The nanobody covered a mixed surface on NGG1p interacting factor NIF3 from Gammaproteobacteria: a strand bearing hydrophobic side chains, two loops that each carry a tryptophan and acidic residues, and parts of the neighbouring helices.

Target sequence: MSQIMFVETFRIKVYVIEECVEKVLNAVQRVTNLKYGNYDGVSWCSHPGVERCTPREGSDTWGGSIGEPFFIGSIQIEFSIPRDKELLSKVVEMIFESHPWDEPVISIFESVETRKNGVI

Starting nanobody: QVQLVESGGGLVQVGGSLRLSCVVSGSISGFGVVGWYRQAPGKRREMVADIYSKRKIEYAGSVKGRFTISRDNAKKTSYLQMNNVKPEDTGVYYCRLLLVYEYWGQGTQVTVSS

All structures and effects on binding described here came from computation, not experiment. Numbering is sequential along each chain and follows no antibody scheme. Every change was made in the binder, on the best design so far, called the template.

## Round 1: position 29

Asparagine went in place of Ser29, a CDR1 residue that lay against target Phe70 and Phe71 and hydrogen-bonded to the latter's backbone. Carrying this change, the binder was predicted to bind worse than the template. Asn29 kept only the packing against Phe71, so the longer amide probably fitted this strand less well.

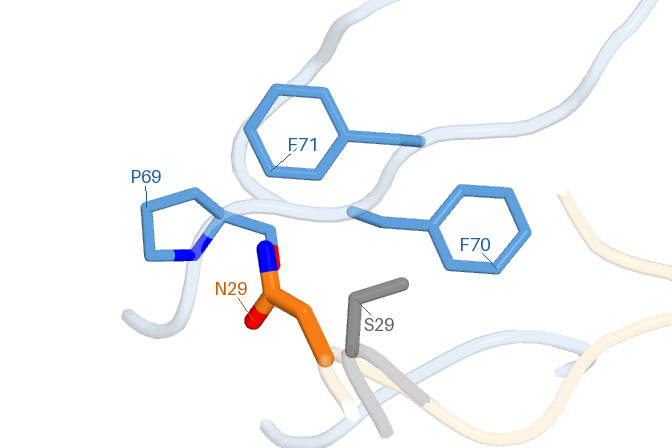
Asparagine (orange) in place of Ser29 (gray), with target Pro69, Phe70 and Phe71 in blue. The close-ups each come from a single predicted structure, whose polar contacts are dashed; the text counts only contacts that most of the models share.

## Round 2: positions 98 and 100

In CDR3, isoleucine went in place of both Leu98, which touched target Ile17, and Val100, which touched target Val50, Phe71 and Ile72. With both installed, the binder was expected to prove inferior. It could not be placed reliably, leaving the cause unclear.

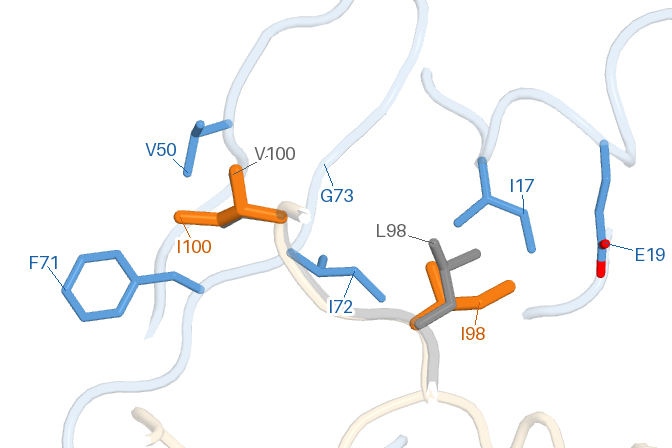
Isoleucines in place of Leu98 and Val100, with target Ile17, Val50, Phe71 and Ile72.

## Round 3: positions 29, 32 and 53

Tyrosine went in place of Ser29 beside the target strand, leucine in place of Gly32, which grazed it, and glutamine in place of Ser53, which hydrogen-bonded to target Pro100 and Asp102. The computed verdict was a greatly impaired binder. No dependable pose emerged; all three side chains grew, so crowding was plausible.

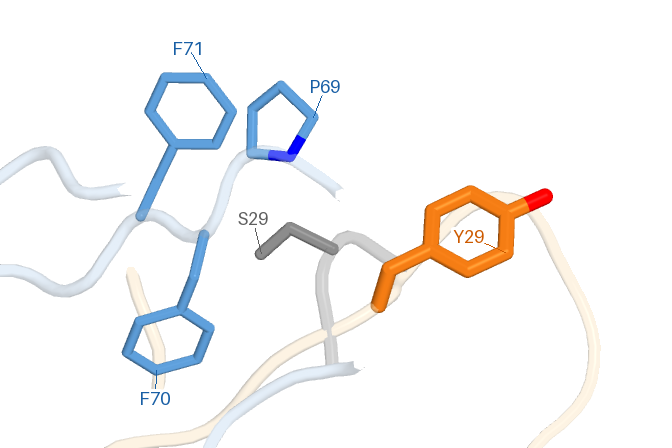
Tyrosine in place of Ser29, overlaid on the template's pose, with target Pro69, Phe70 and Phe71.

## Round 4: positions 29, 55 and 98

This round put leucine in place of Ser29, and phenylalanine in place of both Arg55 and Leu98, which rested on target Asp102 and Ile17 respectively. The variant was predicted to bind far worse. Its placement was uncertain, and no single change could be blamed.

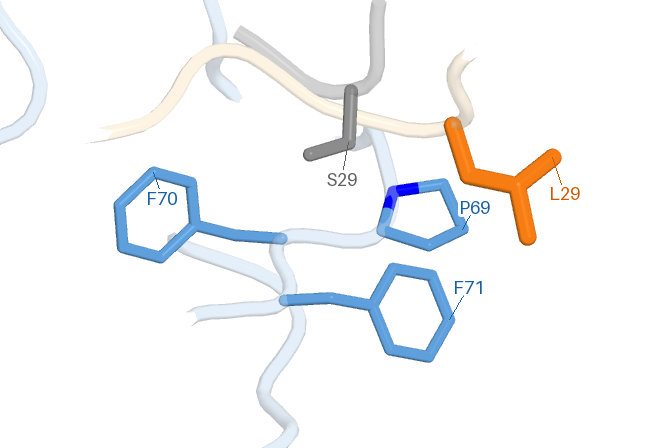
Leucine in place of Ser29, with target Pro69, Phe70 and Phe71.

## Round 5: position 53

Aspartate went in place of Ser53, the CDR2 residue hydrogen-bonded to target Asp102 and the Pro100 backbone. As a result, predicted affinity was gained, and this became the template.

Asp53 packed against target Trp62, Trp101 and Asp102 and bonded to the backbones of Pro100 and Asp102. Binder Lys56 reached target Trp101, while binder Arg71 let go of target Trp62. The closer fit apparently outweighed bringing a negative charge near target Asp60.

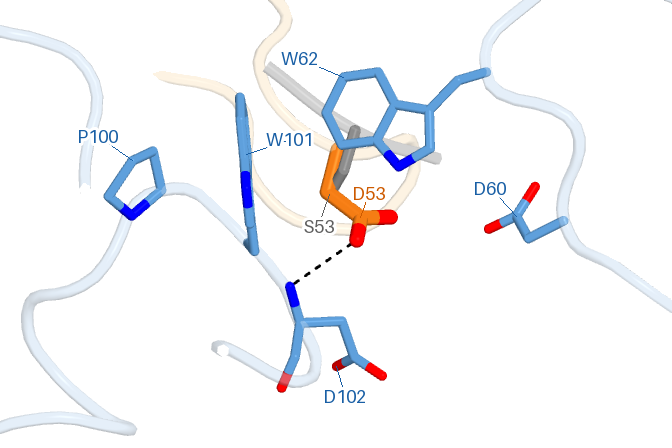
Aspartate in place of Ser53, with target Asp60, Trp62, Pro100, Trp101 and Asp102.

## Round 6: positions 32 and 99

Proline went in place of Gly32, which brushed target Trp62 and Phe70, and methionine in place of Leu99, which lay on target Phe70 and shared a backbone hydrogen bond with target Gly73. Carrying both, the binder bound better in the prediction and became the template.

Met99 kept leucine's contacts. Binder Pro32, Val24 and Ile28 now packed around target Trp62, and binder Gly30 bonded to its backbone. In exchange, Ser29 lost its bond to target Phe71, and Asp53 its hold on target Trp62 and Pro100. Proline may have stiffened CDR1 into a cradle for the tryptophan, although neither change was tested alone.

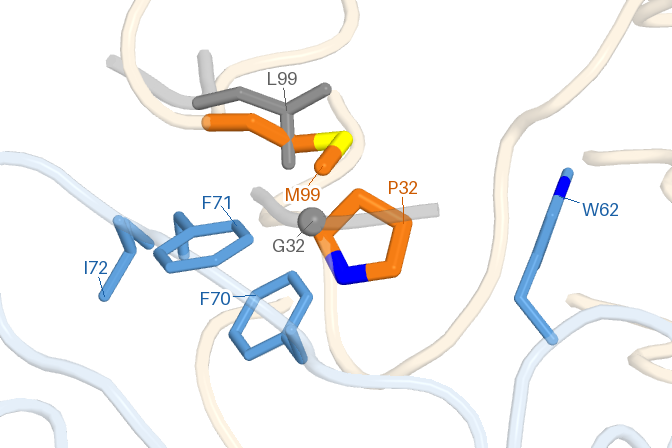
Proline in place of Gly32 and methionine in place of Leu99, with target Trp62 and Phe70 to Ile72.

## Round 7: positions 29, 50 and 56

Leucine went in place of Ser29, by now marginal to the interface, glutamate in place of Asp50, near target Glu19, and arginine in place of Lys56. That lysine bonded to the backbones of target Phe96, Glu97 and His99 and lay along Pro100 to Asp102. With these installed, the binder was expected to be far inferior. There was no trustworthy pose, but arginine's broad head may have suited that backbone niche poorly.

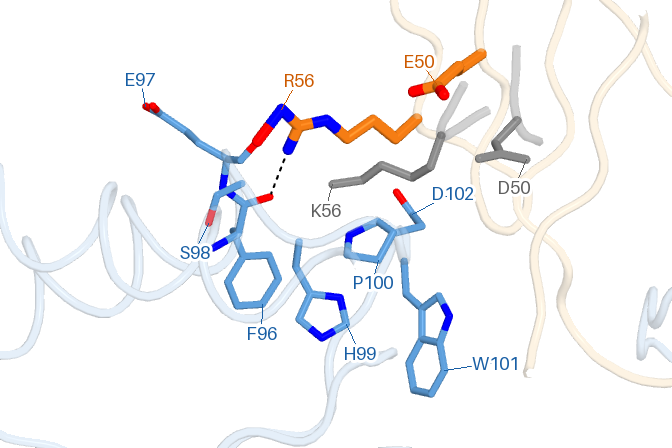
Arginine in place of Lys56 and glutamate in place of Asp50, with target Phe96 to Asp102.

## Round 8: position 31

Lysine went in place of Phe31, whose ring sat among target Pro55, Ser59, Thr61 and Phe70. The modelled verdict was an impaired binder. Lys31 lay against target Asp60 instead, and binder Asn73 lost its bond to that residue's backbone. New backbone hydrogen bonds elsewhere apparently could not repay the lost ring packing.

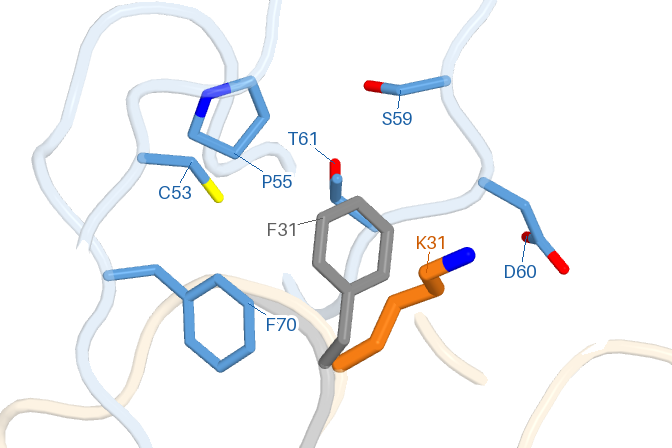
Lysine in place of Phe31, with target Pro55, Ser59, Asp60, Thr61 and Phe70.

## Round 9: position 54

Aspartate went in place of Lys54, which formed a salt bridge with target Asp102. This variant was computed to bind far worse. The bridge was gone and Asp54 sat near target Asp60, so reversing the charge probably turned attraction into repulsion.

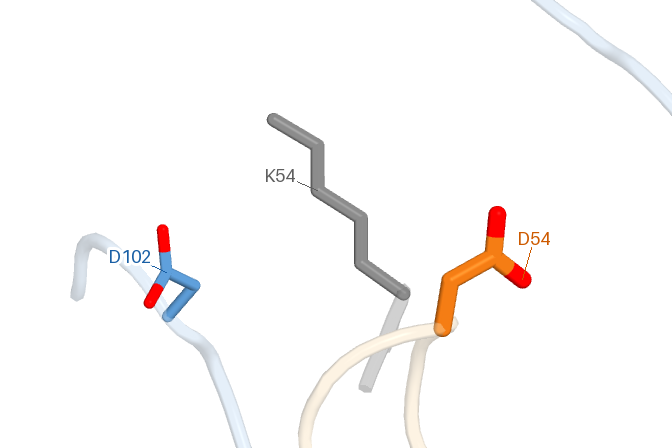
Aspartate in place of Lys54, with target Asp102.

## Round 10: positions 30, 31 and 52

Glutamine went in place of Gly30, the backbone partner of target Trp62, arginine in place of the well-packed Phe31, and tryptophan in place of Tyr52, which touched target Ile17, Cys20, Pro100 and Trp101. As a result, much predicted affinity was lost. The pose was unresolved, though round 8 suggested that removing Phe31 contributed.

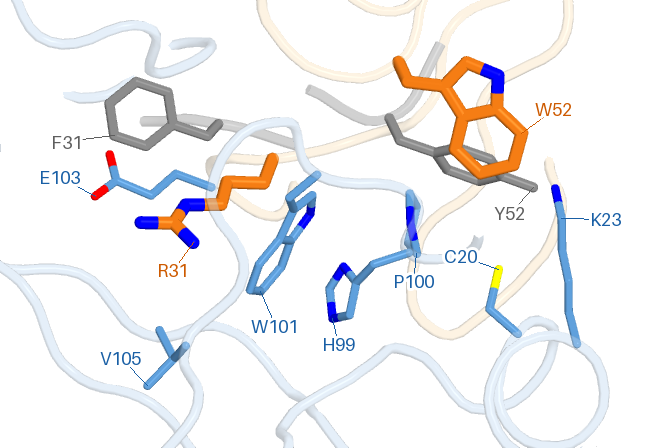
Tryptophan in place of Tyr52 and arginine in place of Phe31, with target Cys20, Lys23, Pro100 and Trp101.

## Round 11: positions 31, 32 and 50

The changes were alanine in place of Phe31, leucine in place of Pro32 and leucine in place of Asp50, neighbours of target Phe70, Trp62 and Glu19 respectively. Carrying them, the binder was predicted to bind far worse. It found no convincing pose, perhaps because CDR1 had lost both its ring and its proline.

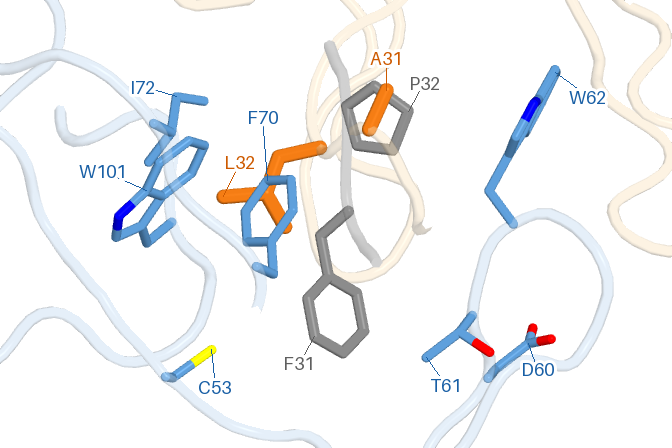
Alanine in place of Phe31 and leucine in place of Pro32, overlaid on the template's pose, with target Thr61, Trp62 and Phe70.

## Round 12: positions 31 and 56

Proline went in place of Phe31, beside target Pro55 and Phe70, and histidine in place of Lys56, which held the target backbone around Glu97. With these installed, the binder was expected to prove much inferior. No reliable contacts could be read, but histidine, shorter and mostly neutral, seemed a poor substitute for lysine, as did proline for an aromatic ring.

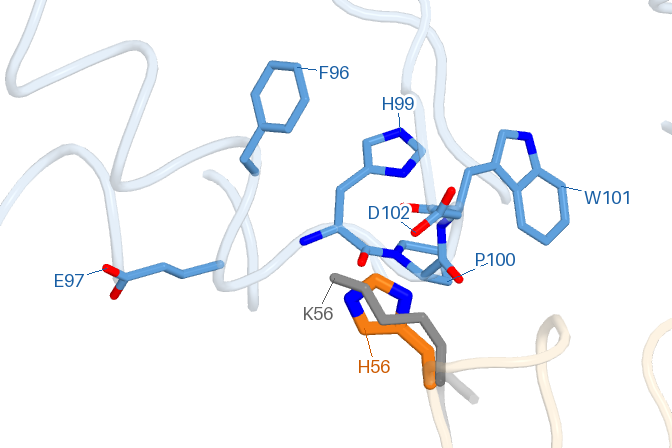
Histidine in place of Lys56, with target Phe96, Glu97 and His99 to Asp102.

## Round 13: positions 29 and 96

Asparagine went in place of the lightly engaged Ser29, and proline in place of Arg96, the salt-bridge partner of target Glu19. The computed verdict was severe impairment. The pose was uncertain; proline could not form that bridge and may also have distorted the base of CDR3.

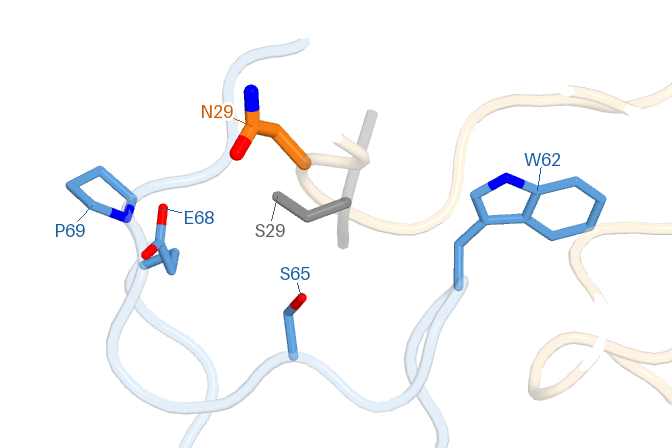
Asparagine in place of Ser29, overlaid on the template's pose, with target Trp62, Ser65, Glu68 and Pro69.

## Round 14: positions 29, 52 and 54

This round put valine in place of the peripheral Ser29, phenylalanine in place of Tyr52, between target Ile17 and Pro100, and arginine in place of Lys54, paired with target Asp102. The variant was predicted to bind far worse. Without a credible pose, the cost of such modest changes went unexplained.

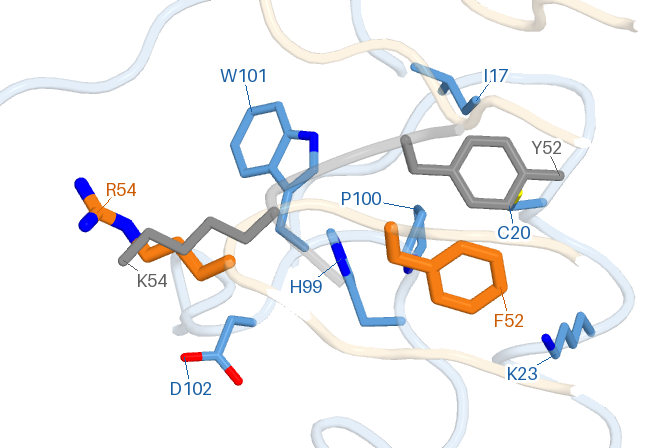
Phenylalanine in place of Tyr52 and arginine in place of Lys54, with target Ile17, Cys20, Pro100 and Asp102.

## Round 15: positions 50 and 99

Valine went in place of Asp50, near target Glu19, and leucine returned in place of Met99, which engaged target Phe70 and Gly73. As a result, computed affinity fell sharply.

Val50 made no lasting contact, Leu99 kept the packing but lacked the bond to Gly73, and binder Phe31 slipped off target Pro55, Ser59 and Thr61. Leucine had made that bond in the starting design, so a wider shift in the loops seemed likelier than a simple misfit at 99.

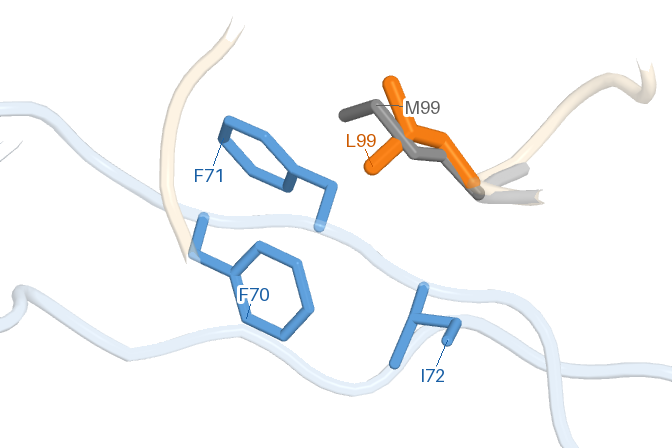
Leucine in place of Met99, with target Phe70, Phe71 and Ile72.

## Round 16: positions 29, 32 and 56

Glycine went in place of Ser29 at the interface's edge, aspartate in place of Pro32, which lay on target Trp62, and tyrosine in place of the backbone-binding Lys56. Carrying these, the binder was modelled as binding far worse. It had no settled pose; a looser CDR1 and the missing lysine were both plausible causes.

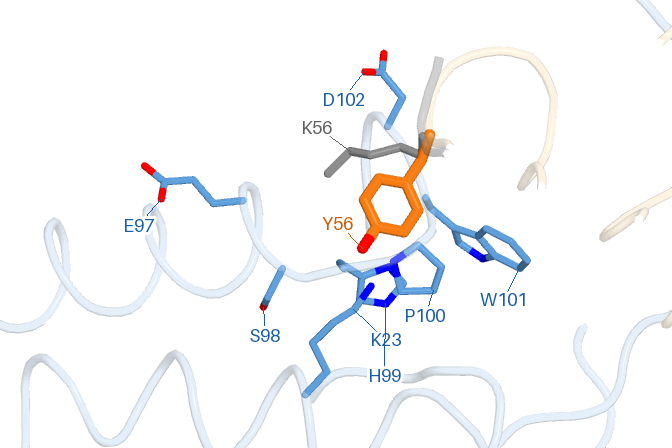
Tyrosine in place of Lys56, overlaid on the template's pose, with target Lys23 and Glu97 to Asp102.

## Round 17: positions 53 and 56

Serine returned in place of Asp53 and leucine went in place of Lys56; both old residues touched target Trp101 and Asp102. With the pair installed, the binder was expected to be far inferior. Its placement was unreliable, but undoing round 5 and removing lysine's hydrogen-bonding amine probably both counted.

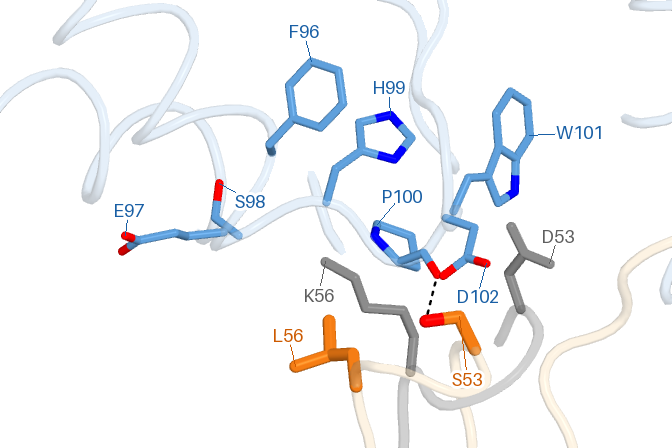
Leucine in place of Lys56 and serine in place of Asp53, with target Phe96 to Asp102.

## Round 18: positions 28, 54 and 55

Valine went in place of Ile28, which touched target Trp62, arginine in place of Lys54, bridged to target Asp102, and asparagine in place of Arg55, which by then had no stable partner. The predicted verdict was an improved binder, and all three changes were kept.

Val28 stayed on Trp62. Arg54 only grazed Asp102, whereas Asn55 packed against it and added a backbone hydrogen bond. That contact may have offset the lost salt bridge and the new closeness of binder Asp53's charge to target Asp102, but the changes could not be credited separately.

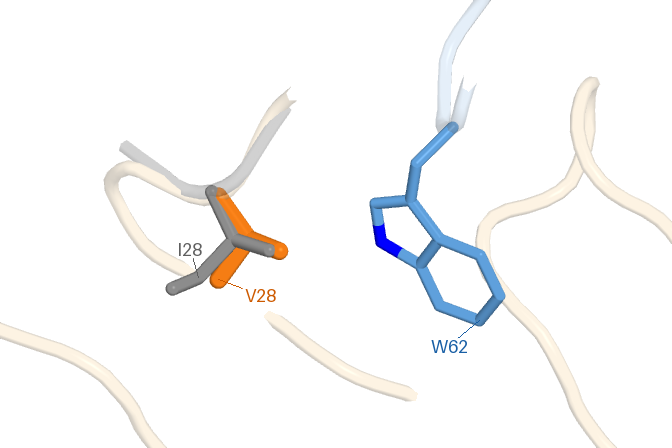
Valine in place of Ile28, with target Trp62.

## The resulting design

The best design came from round 18 and was predicted to bind far better than the start, with a confidently modelled interface. It carried Val28, Pro32, Asp53, Arg54, Asn55 and Met99.

Final sequence: QVQLVESGGGLVQVGGSLRLSCVVSGSVSGFPVVGWYRQAPGKRREMVADIYDRNKIEYAGSVKGRFTISRDNAKKTSYLQMNNVKPEDTGVYYCRLLMVYEYWGQGTQVTVSS

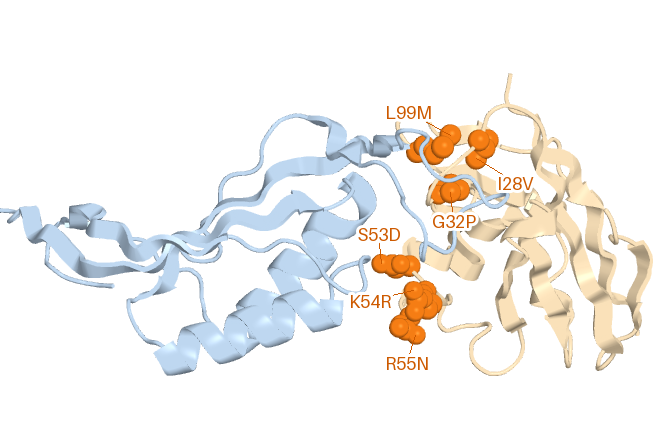
The final complex, with the target pale blue, the binder pale orange and the side chains that differ from the start as orange spheres.

## What this target wants

The predictions favored a largely nonpolar cradle for target Trp62, built from binder Val24, Val28, Pro32 and Val34 with help from framework Arg71, Asn73 and Lys76. Beside it they favored an aromatic ring at binder position 31, packed among target Cys53, Pro55, Ser59, Thr61 and Phe70.

In CDR2, the favored design set Tyr52 against target Ile17, Cys20 and Pro100, the short polar Asp53 and Asn55 against target Asp102, and Lys56 within hydrogen-bonding reach of the backbone of target Phe96, Glu97 and His99. Hydrophobic Met99 and Val100 in CDR3 covered the target strand, while binder Arg96 and Glu58 formed salt bridges with target Glu19 and Lys23 respectively.

Single changes argued against lysine at binder position 31, asparagine at 29 in the starting design and, most strongly, aspartate at 54, even though aspartate helped next door at 53. Every variant that replaced binder Asp50, Tyr52, Lys56, Arg96 or Leu98 also lost predicted affinity, but always alongside other changes, so the case for keeping those residues was less direct.